A tyrosine in a loop, offering both an aromatic ring to rest against and a hydroxyl for hydrogen bonds, stands out at this site on ribosomal-protein-alanine N-acetyltransferase from Desulfurococcales. Elsewhere, the site presents several glutamates and strands rich in nonpolar side chains.

The target sequence: MNIVIREFRISDLDSVINIENKCFKPEHRYSKSVFLELFRTYPDCFYVAVIDNLVVGYVICGYIEDFGHIISIAVDPDFQSRGIGKKLLLKTEEILKEKGVRVVYLEVGVSNYRAINLYLKNGYTPITILEKYYGDEDAYLMIKKLYV

The starting design, a 73-residue helical minibinder: MTELERLVRELLAALRRLRRLPPKDFKTYRALEREAGRLIPRILRAINPRSEALTAAIRKGYGRYDPDFWREF

Modelled complex:
């Protein structure tokens, strides 16, 4: 099974939204227009994972000065536990390093055990709790320093 | 309220606004991202790396917490 990580294209948008709907509660989702505006703002920080021409995962990040922000990352539930999330995460970090980013941060719902474990195994550390960040749920703020 | 709590509240407010900001308000969106990013090093400097309360909350949150997780932090 060949997993390809490539840049997002507008034609992928419906697939990305479908994955987001499968992975997140409505309160945790972004709209199509938000995805498009983020793509317009950070066109080189939006990637998809593809297997047999199917989009099965995505990651989108932003950056400013020394800081990178993983805004959303998800893998289709039918394709999880195959290293796709890690490949997306590492690709994002590679790009952010090229932009001069030194610290990456993200927010993850405290019940999103799968994503938390992915981040912990890849060098992210919770540094505080964002109380009711999602309204009905707290989030961890997690960070990773890209340079030692 | 401690400096750390104050900084975390400021970051939370900025991140909540970023989630809800209309896409067309690009200038404000970038300003909020800049604000959020610049709060991170201030929060890191204010953190007590031996905070038992935060460690306990993490352990409670996912059940398989590695107790050595915070040694480097």
């Amino acid at each position: 099974m060949n997993i390809v990580i490539r840049e997002f294209r507008i034609s992928d948008l419906d697939s990305v939204i479908n994955i987001e709907n499968k992975c997140f509660k409505p309160e945790h989702r972004y709209s199509k227009s938000v995805f498009l505006e983020l793509f317009r703002t950070y066109p080189d920080c939006f990637y998809v994972a593809v297997i047999d021409n199917l989009v099965v995962g995505y990651v989108i990040c932003g950056y400013i000065e020394d800081f990178g922000h993983i805004i959303s990352i998800a893998v289709d539930p039918d394709f999880q536990s195959r290293g796709i999330g890690k490949k997306l995460l590492l690709k994002t970090e590679e790009i952010l390093k090229e932009k001069g980013v030194r610290v990456v941060y993200l927010e993850v719902g405290v019940s999103n055990y799968r994503a938390i474990n992915l981040y912990l195994k890849n060098g992210y550390t919770p540094i505080t709790i964002l109380e009711k960040y999602y309204g009905d749920e707290d989030a961890y703020l997690m960070i990773k320093k890209l340079y030692v | 309220m401690t400096e750390l709590e104050r900084l975390v509240r400021e970051l939370l407010a900025a991140l909540r606004r970023l989630r809800r900001l209309p896409p067309k308000d690009f200038k404000t969106y970038r300003a909020l991202e800049r604000e959020a990013g610049r709060l991170i090093p201030r929060i890191l400097r204010a953190i007590n790396p031996r905070s038992e309360a935060l460690t306990a909350a993490i352990r409670k949150g996912y059940g398989r917490y590695d107790p050595d997780f915070w040694r480097e932090f």

All structures here are computed, and each verdict on binding is a prediction drawn from a modelled interface, not a measurement.

That tyrosine is target Tyr42, which forms hydrogen bonds with Arg30 and Glu33 of the binder's second helix. Changes are always made to the binder, and each candidate is built on and compared with the template, meaning the best design so far.

Q: Are Pro23Ile and Phe73Tyr together a help, a hindrance, or neither for binding?

A: A predicted hindrance. Binder Pro23 lies in a loop against target Glu37, while binder Phe73, at the chain's end, has no steady partner. Proline restricts the backbone, so replacing it may loosen the loop, but the candidate cannot be placed reliably and its contacts are unknown. The starting design remains the template.

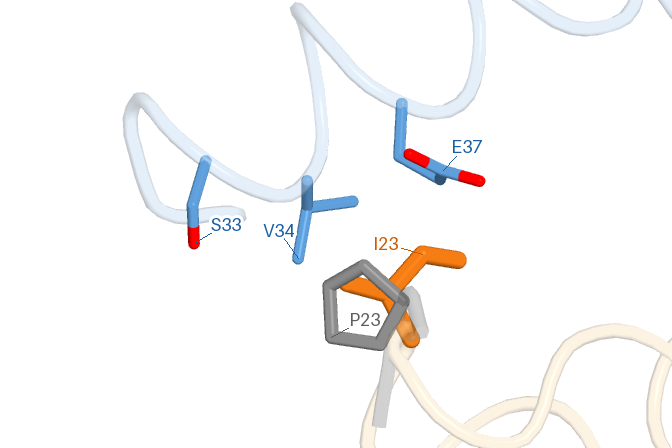
Pro23Ile near target Val34 and Glu37, with the old side chain gray, the new one orange and target residues blue. Here and below, any dashes link polar atoms that lie close in one sampled model; some don't hold up in repeat predictions, and the text doesn't count them.

Q: True or false: combining Leu15Val, Pro23Lys, Arg34Met and Leu44Ile impairs recognition of the target?

A: True, as modelled, and no dependable pose emerges. In the template, binder Leu15 meets target Glu107 and Leu130, binder Leu44 meets target Ile127 and Ile143, and binder Arg34 forms a salt bridge with target Glu65. Methionine cannot supply that charge and valine has less reach, so either could contribute.

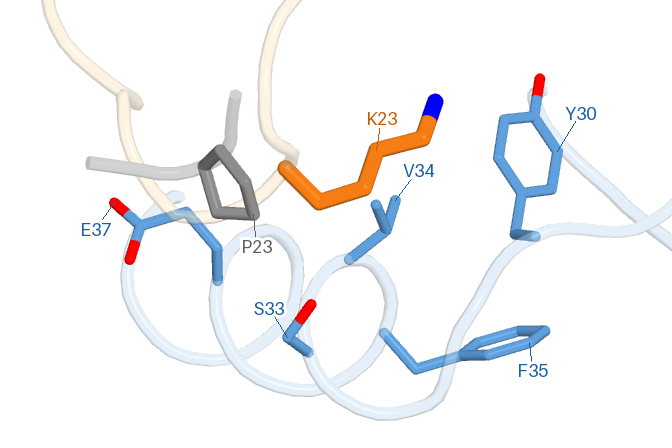
Pro23Lys, laid onto the template's pose, near target Val34 and Glu37.

Q: What is the verdict on Val8Thr, Leu12Val, Phe26Glu and Glu33Gln?

A: Unfavourable, with weaker predicted binding. The original side chains touch target Thr128, Leu130 and Tyr133 from the first helix, and target Thr41 and Tyr42 from the second. With the new arrangement uncertain, the contacts do not reveal which change is responsible.

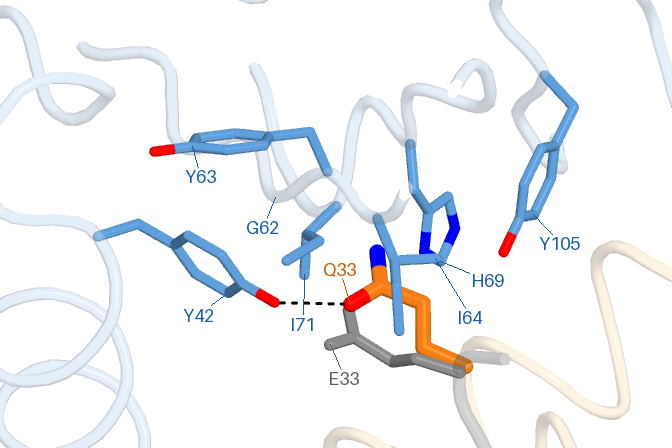
Glu33Gln beside target Tyr42 and Ile64.

Q: In which direction does binding move with Phe26Leu and Arg38Gln?

A: Downward, by prediction. On the binder's second helix, Phe26 rests on target Thr41, while Arg38 pairs with target Glu65 and leans on target Phe67. The changes remove a ring and a positive charge, but without a trustworthy structure neither can be singled out.

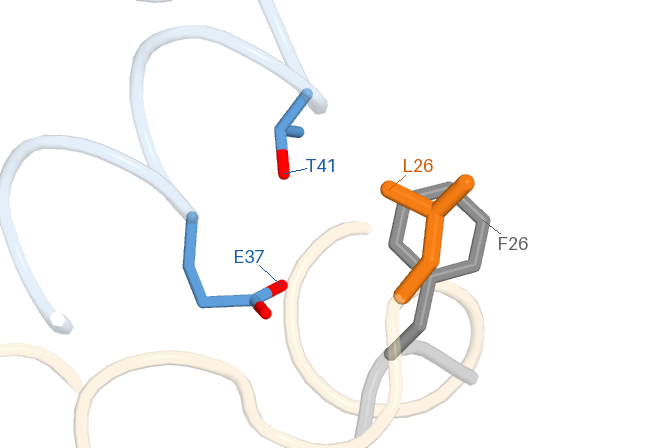
Phe26Leu with target Glu37 and Thr41.

Q: Does a candidate with Ala36Tyr and Leu54Ile gain or lose affinity?

A: It is expected to lose affinity, and its placement is unresolved. Binder Ala36 only grazes target Tyr105, yet there may be too little room for a ring. Binder Leu54, on the third helix, sits against target Ile127 and Thr128, where isoleucine's different branching could alter the fit.

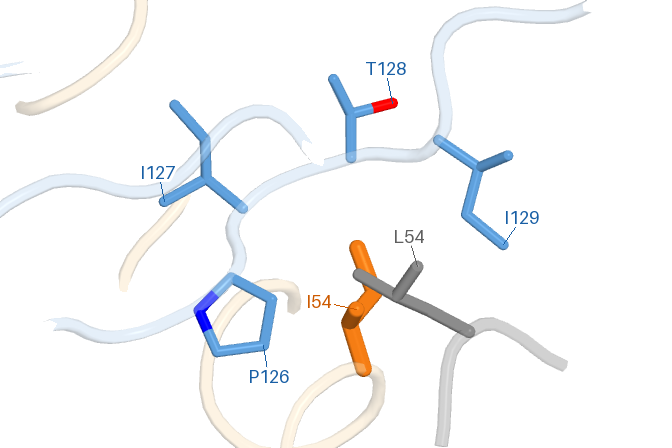
Leu54Ile beside target Pro126, Ile127 and Thr128.

Q: Do Arg30Asn and Ala36Leu help binding, hinder it, or neither?

A: They hinder it in the prediction, leaving no clear bound position. Binder Arg30 hydrogen-bonds to target Tyr42 and the backbone of target Tyr63, and lies along target Ile64. Asparagine is also polar, but probably too short to span those partners. Binder position 36 again gains bulk.

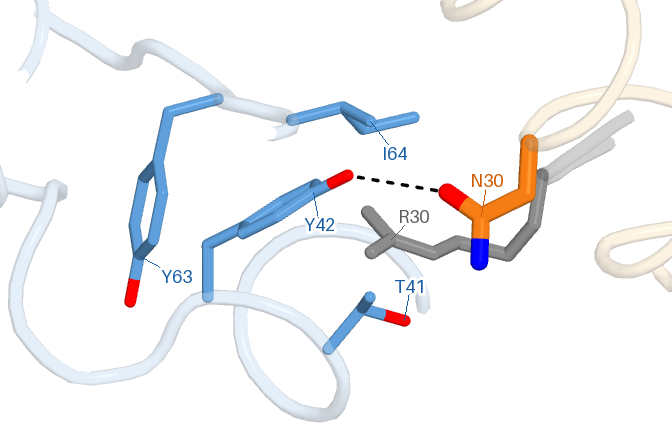
Arg30Asn with target Tyr42, Tyr63 and Ile64.

Q: True or false: Leu15Phe, Arg19Met, Arg34Ile and Leu54Lys together impair recognition?

A: True, recognition is predicted to suffer. Binder Arg19, on the first helix, lies against target Tyr133 and Tyr134, whose rings suit arginine's flat, charged tip. Both changed arginines become nonpolar, while lysine brings a charge near target Ile127. These are plausible mismatches, though no firm pose confirms them.

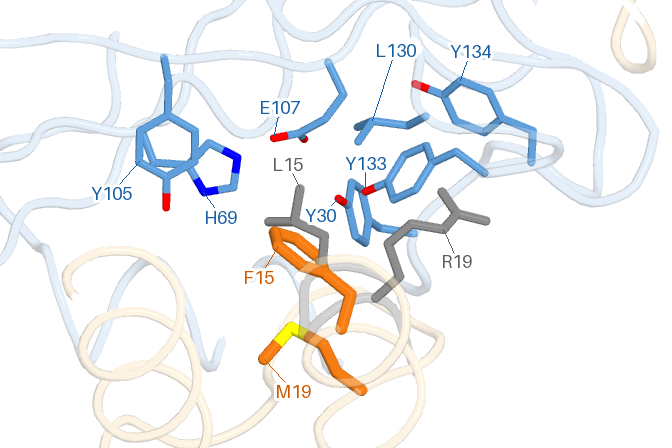
Leu15Phe and Arg19Met, laid onto the template's pose, near target Glu107, Tyr133 and Tyr134.

Q: How do Arg19Lys, Tyr29Glu, Ile58Tyr and Tyr62His fare?

A: Unfavourably: computed binding weakens and the geometry is uncertain. Binder Tyr29 covers target Leu38, a likely poor neighbour for glutamate. Binder Ile58 fits against target Pro126 and Tyr140, where a ring might crowd, whereas binder Tyr62 only brushes target Asn117.

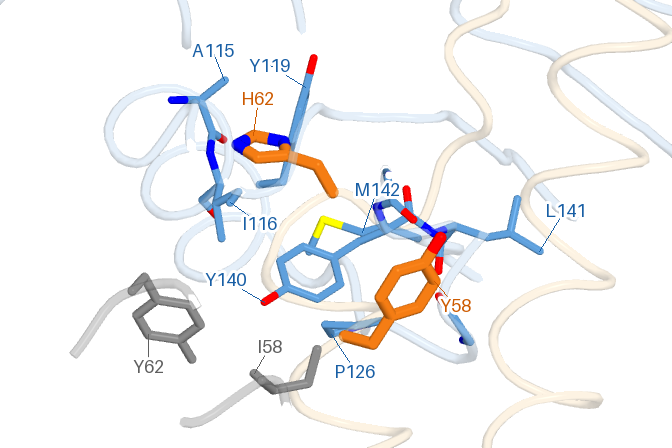
Ile58Tyr and Tyr62His, laid onto the template's pose, near target Ile116, Pro126 and Tyr140.

Q: Which way does binding shift with Arg19Gln and Tyr62Lys?

A: Predicted binding goes down, and the new contacts cannot be read. Since binder Tyr62 hardly engages the target from its loop, suspicion falls on losing arginine beside target Tyr133 and Tyr134, although that change is not isolated.

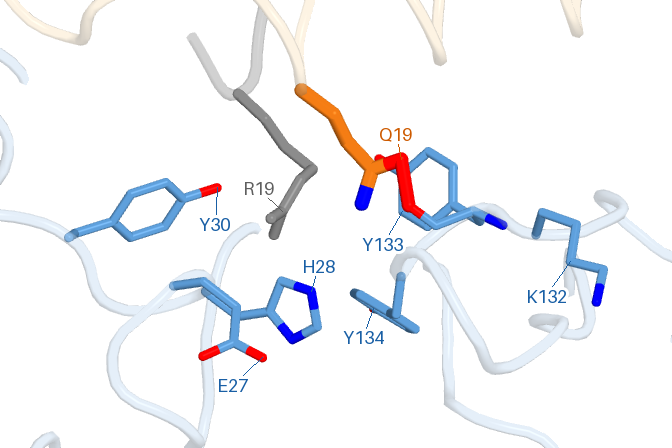
Arg19Gln near target Tyr30, Tyr133 and Tyr134.

Q: Is affinity gained or lost with Gly37Met and Arg64Gln?

A: Lost, as computed, with no settled pose. Binder Gly37 sits just within reach of target Phe67 and Tyr105, and binder Arg64 skims target Tyr113 from a loop. Having no side chain may let glycine bring the second helix close, which methionine could obstruct.

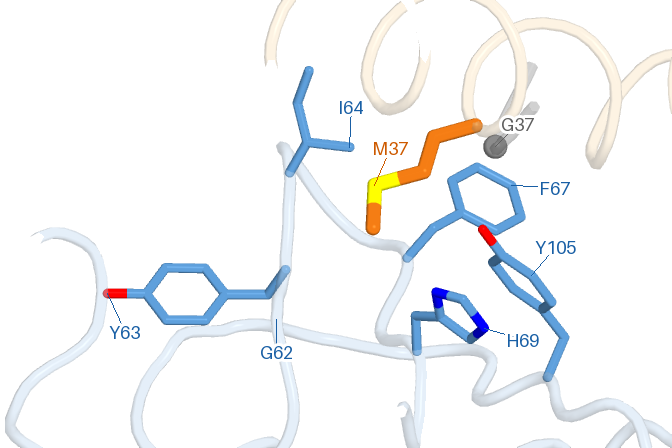
Gly37Met facing target Phe67 and Tyr105.

Q: Are Arg19Thr, Gly37Phe, Leu54Tyr and Tyr62Trp a help, a hindrance, or neither?

A: A hindrance to modelled binding. Threonine lacks arginine's reach toward target Tyr133 and Tyr134, and the new rings may crowd target Phe67 and Ile127. This is inferred from the template, since the candidate has no convincing placement.

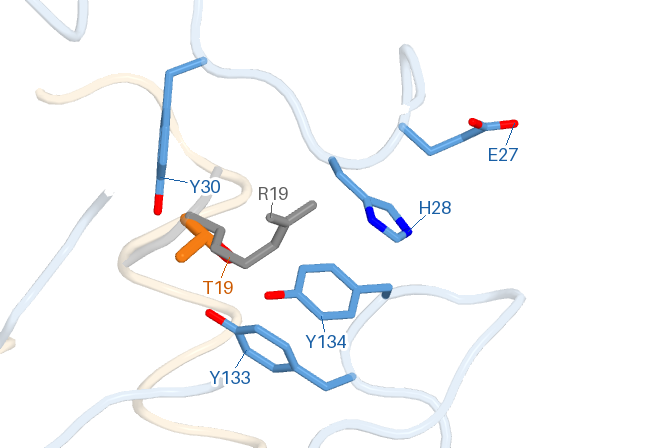
Arg19Thr, laid onto the template's pose, near target Tyr133 and Tyr134.

Q: True or false: Val8Ile with Arg64Glu impairs recognition?

A: True, according to the prediction. Isoleucine adds a carbon where binder Val8 meets target Thr128, and glutamate reverses a charge at the fringe near target Tyr113. The complex is too uncertain to show why the pair does worse.

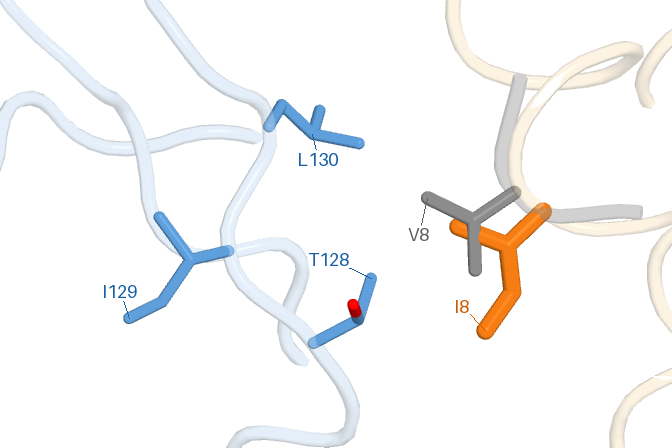
Val8Ile beside target Thr128, Ile129 and Leu130.

Q: What is the verdict on Val8Asn, Arg19Trp, Pro23Met and Arg38Lys?

A: Unfavourable, with weaker binding expected and no reliable pose. All four positions touch the target, with partners including its Thr128, Tyr133, Glu37 and Glu65, respectively. Tryptophan could in principle stack on tyrosine, but this combination gives no sign that it can stand in for binder Arg19.

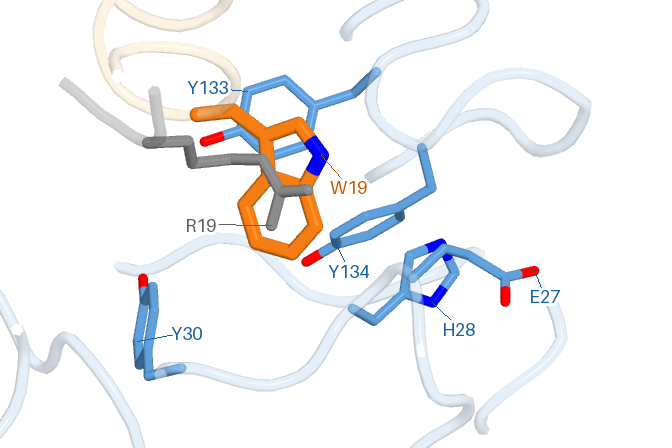
Arg19Trp near target His28, Tyr133 and Tyr134.

Q: In which direction does binding move with Val8Thr and Leu12Thr?

A: Upward: predicted binding improves. Threonine resembles valine in shape but carries a hydroxyl, and binder Thr8 keeps its packing against target Thr128 while adding a hydrogen bond to it. Binder Thr12 still meets target Leu130 but no longer reaches target Tyr133. Further along the first helix, Arg16 trades a hydrogen bond to the backbone of target Glu131 for one to that of target Tyr133.

The added bond is an appealing explanation, but Val8Thr also appears in an earlier losing candidate, so its companions seem to matter. Both changes enter the template.

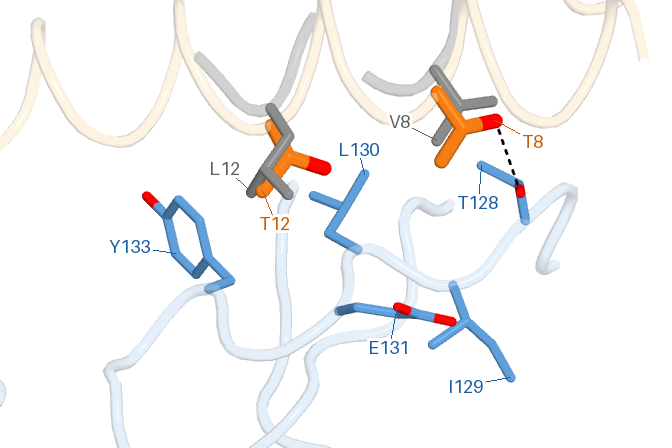
Val8Thr and Leu12Thr with target Thr128, Leu130 and Tyr133.

Q: Does adding Glu33Gln, Leu44Ile, Ile47Ser and Glu72Leu gain or lose affinity?

A: It gains a great deal of predicted affinity. Binder Gln33 keeps the hydrogen bond to target Tyr42 and shifts its packing from that residue to target Ile64. Binder Ile44 holds target Ile143 but leaves target Ile127, which binder Ser47 now touches more steadily than isoleucine does. Binder Leu72, like the glutamate it replaces, has no steady contact.

Unchanged residues adjust too. Binder Ile43 settles onto target Ile127 and Thr128, and binder Arg19 reaches target Tyr30, while target Glu65 loses its packing with binder Arg34 and its salt bridge with binder Arg38. The second helix may be seating itself better, and shedding two negative charges may suit a site with several glutamates. No single change can take the credit, and all four are carried forward.

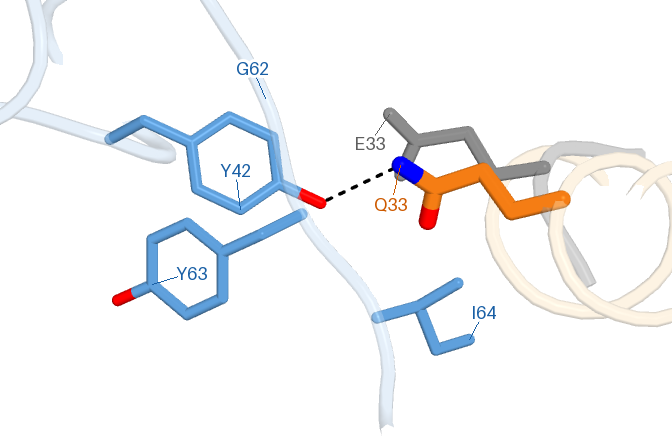
Glu33Gln with target Tyr42, Tyr63 and Ile64.

Q: Do Phe26Trp, Gly37Arg, Ile43Pro and Ser51Ala help, hinder, or neither?

A: They greatly hinder predicted binding, and no credible pose remains. Proline tends to break helices, and here it replaces a residue resting on target Ile127 and Thr128. Alanine lacks the hydroxyl that suits binder Ser51 to its hydrogen bond with the backbone of target Pro126. The other changes add bulk near target Thr41 and Phe67. Any of these could contribute, and none is kept.

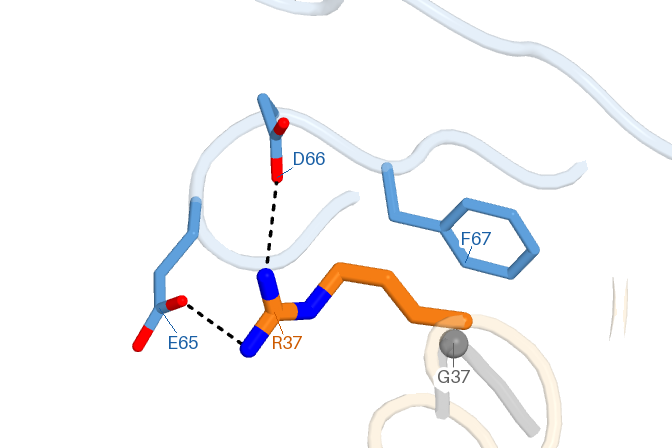
Gly37Arg near target Glu65, Asp66 and Phe67.

Q: True or false: Phe26Glu with Phe73Asp impairs recognition?

A: False; modelled recognition stays about the same. Binder position 26 exchanges packing on target Thr41 for a salt bridge with target Arg40. Binder position 73 still has no steady partner, and binder Tyr65 loses touch with target Ile129. Gains and losses may cancel, and the template stays as it is.

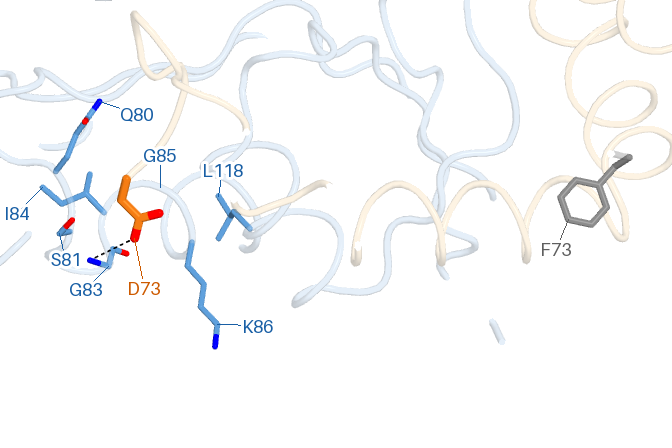
Phe73Asp, with the old binder laid onto the new pose, near target Gln80, Lys86 and Leu118.

The best design overall carries Val8Thr, Leu12Thr, Glu33Gln, Leu44Ile, Ile47Ser and Glu72Leu. It is predicted to bind far better than the start, through a confidently modelled interface.

Its sequence: MTELERLTRELTAALRRLRRLPPKDFKTYRALQREAGRLIPRIIRASNPRSEALTAAIRKGYGRYDPDFWRLF

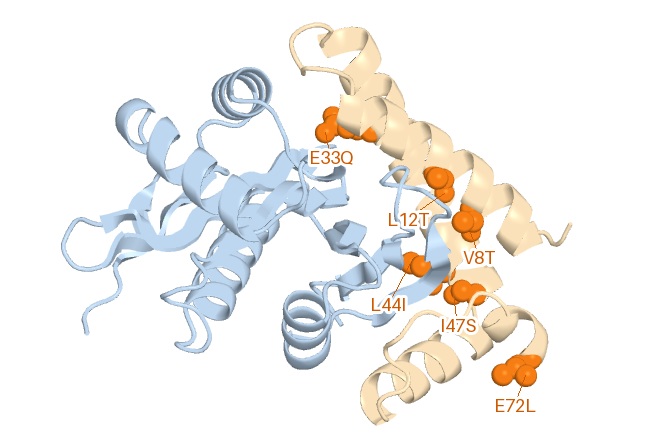
The final complex, with the target pale blue, the binder pale orange and side chains that differ from the start as orange spheres.

For this target, the predictions favour a first helix with compact threonines at positions 8 and 12, facing target Thr128 and Leu130, leucines at 11 and 15 for packing, and long arginines at 16 and 19 to reach the loop around target Tyr133. On the second helix, they favour hydrogen-bonding Arg30 and Gln33 at target Tyr42, positive Arg34 opposite target Glu65, and isoleucines at 40, 43 and 44, followed by a small Ser47, against the target's strands.

Further along, the binder's nonpolar Leu54 and Ile58 cover target Tyr140, its Ser51 and Arg59 bond to target backbone, and its aromatic Tyr65 and Trp70 meet target Ile129. Binder position 26 appears to accept either a ring or an acid, and the salt bridge from binder Arg38 seems dispensable.

The predictions disfavour candidates that replace binder Arg19, Pro23 or Leu54, enlarge Ala36 or Gly37, or put proline at 43. Because every candidate combines changes, these cautions are patterns across combinations and remain unproven for any single residue.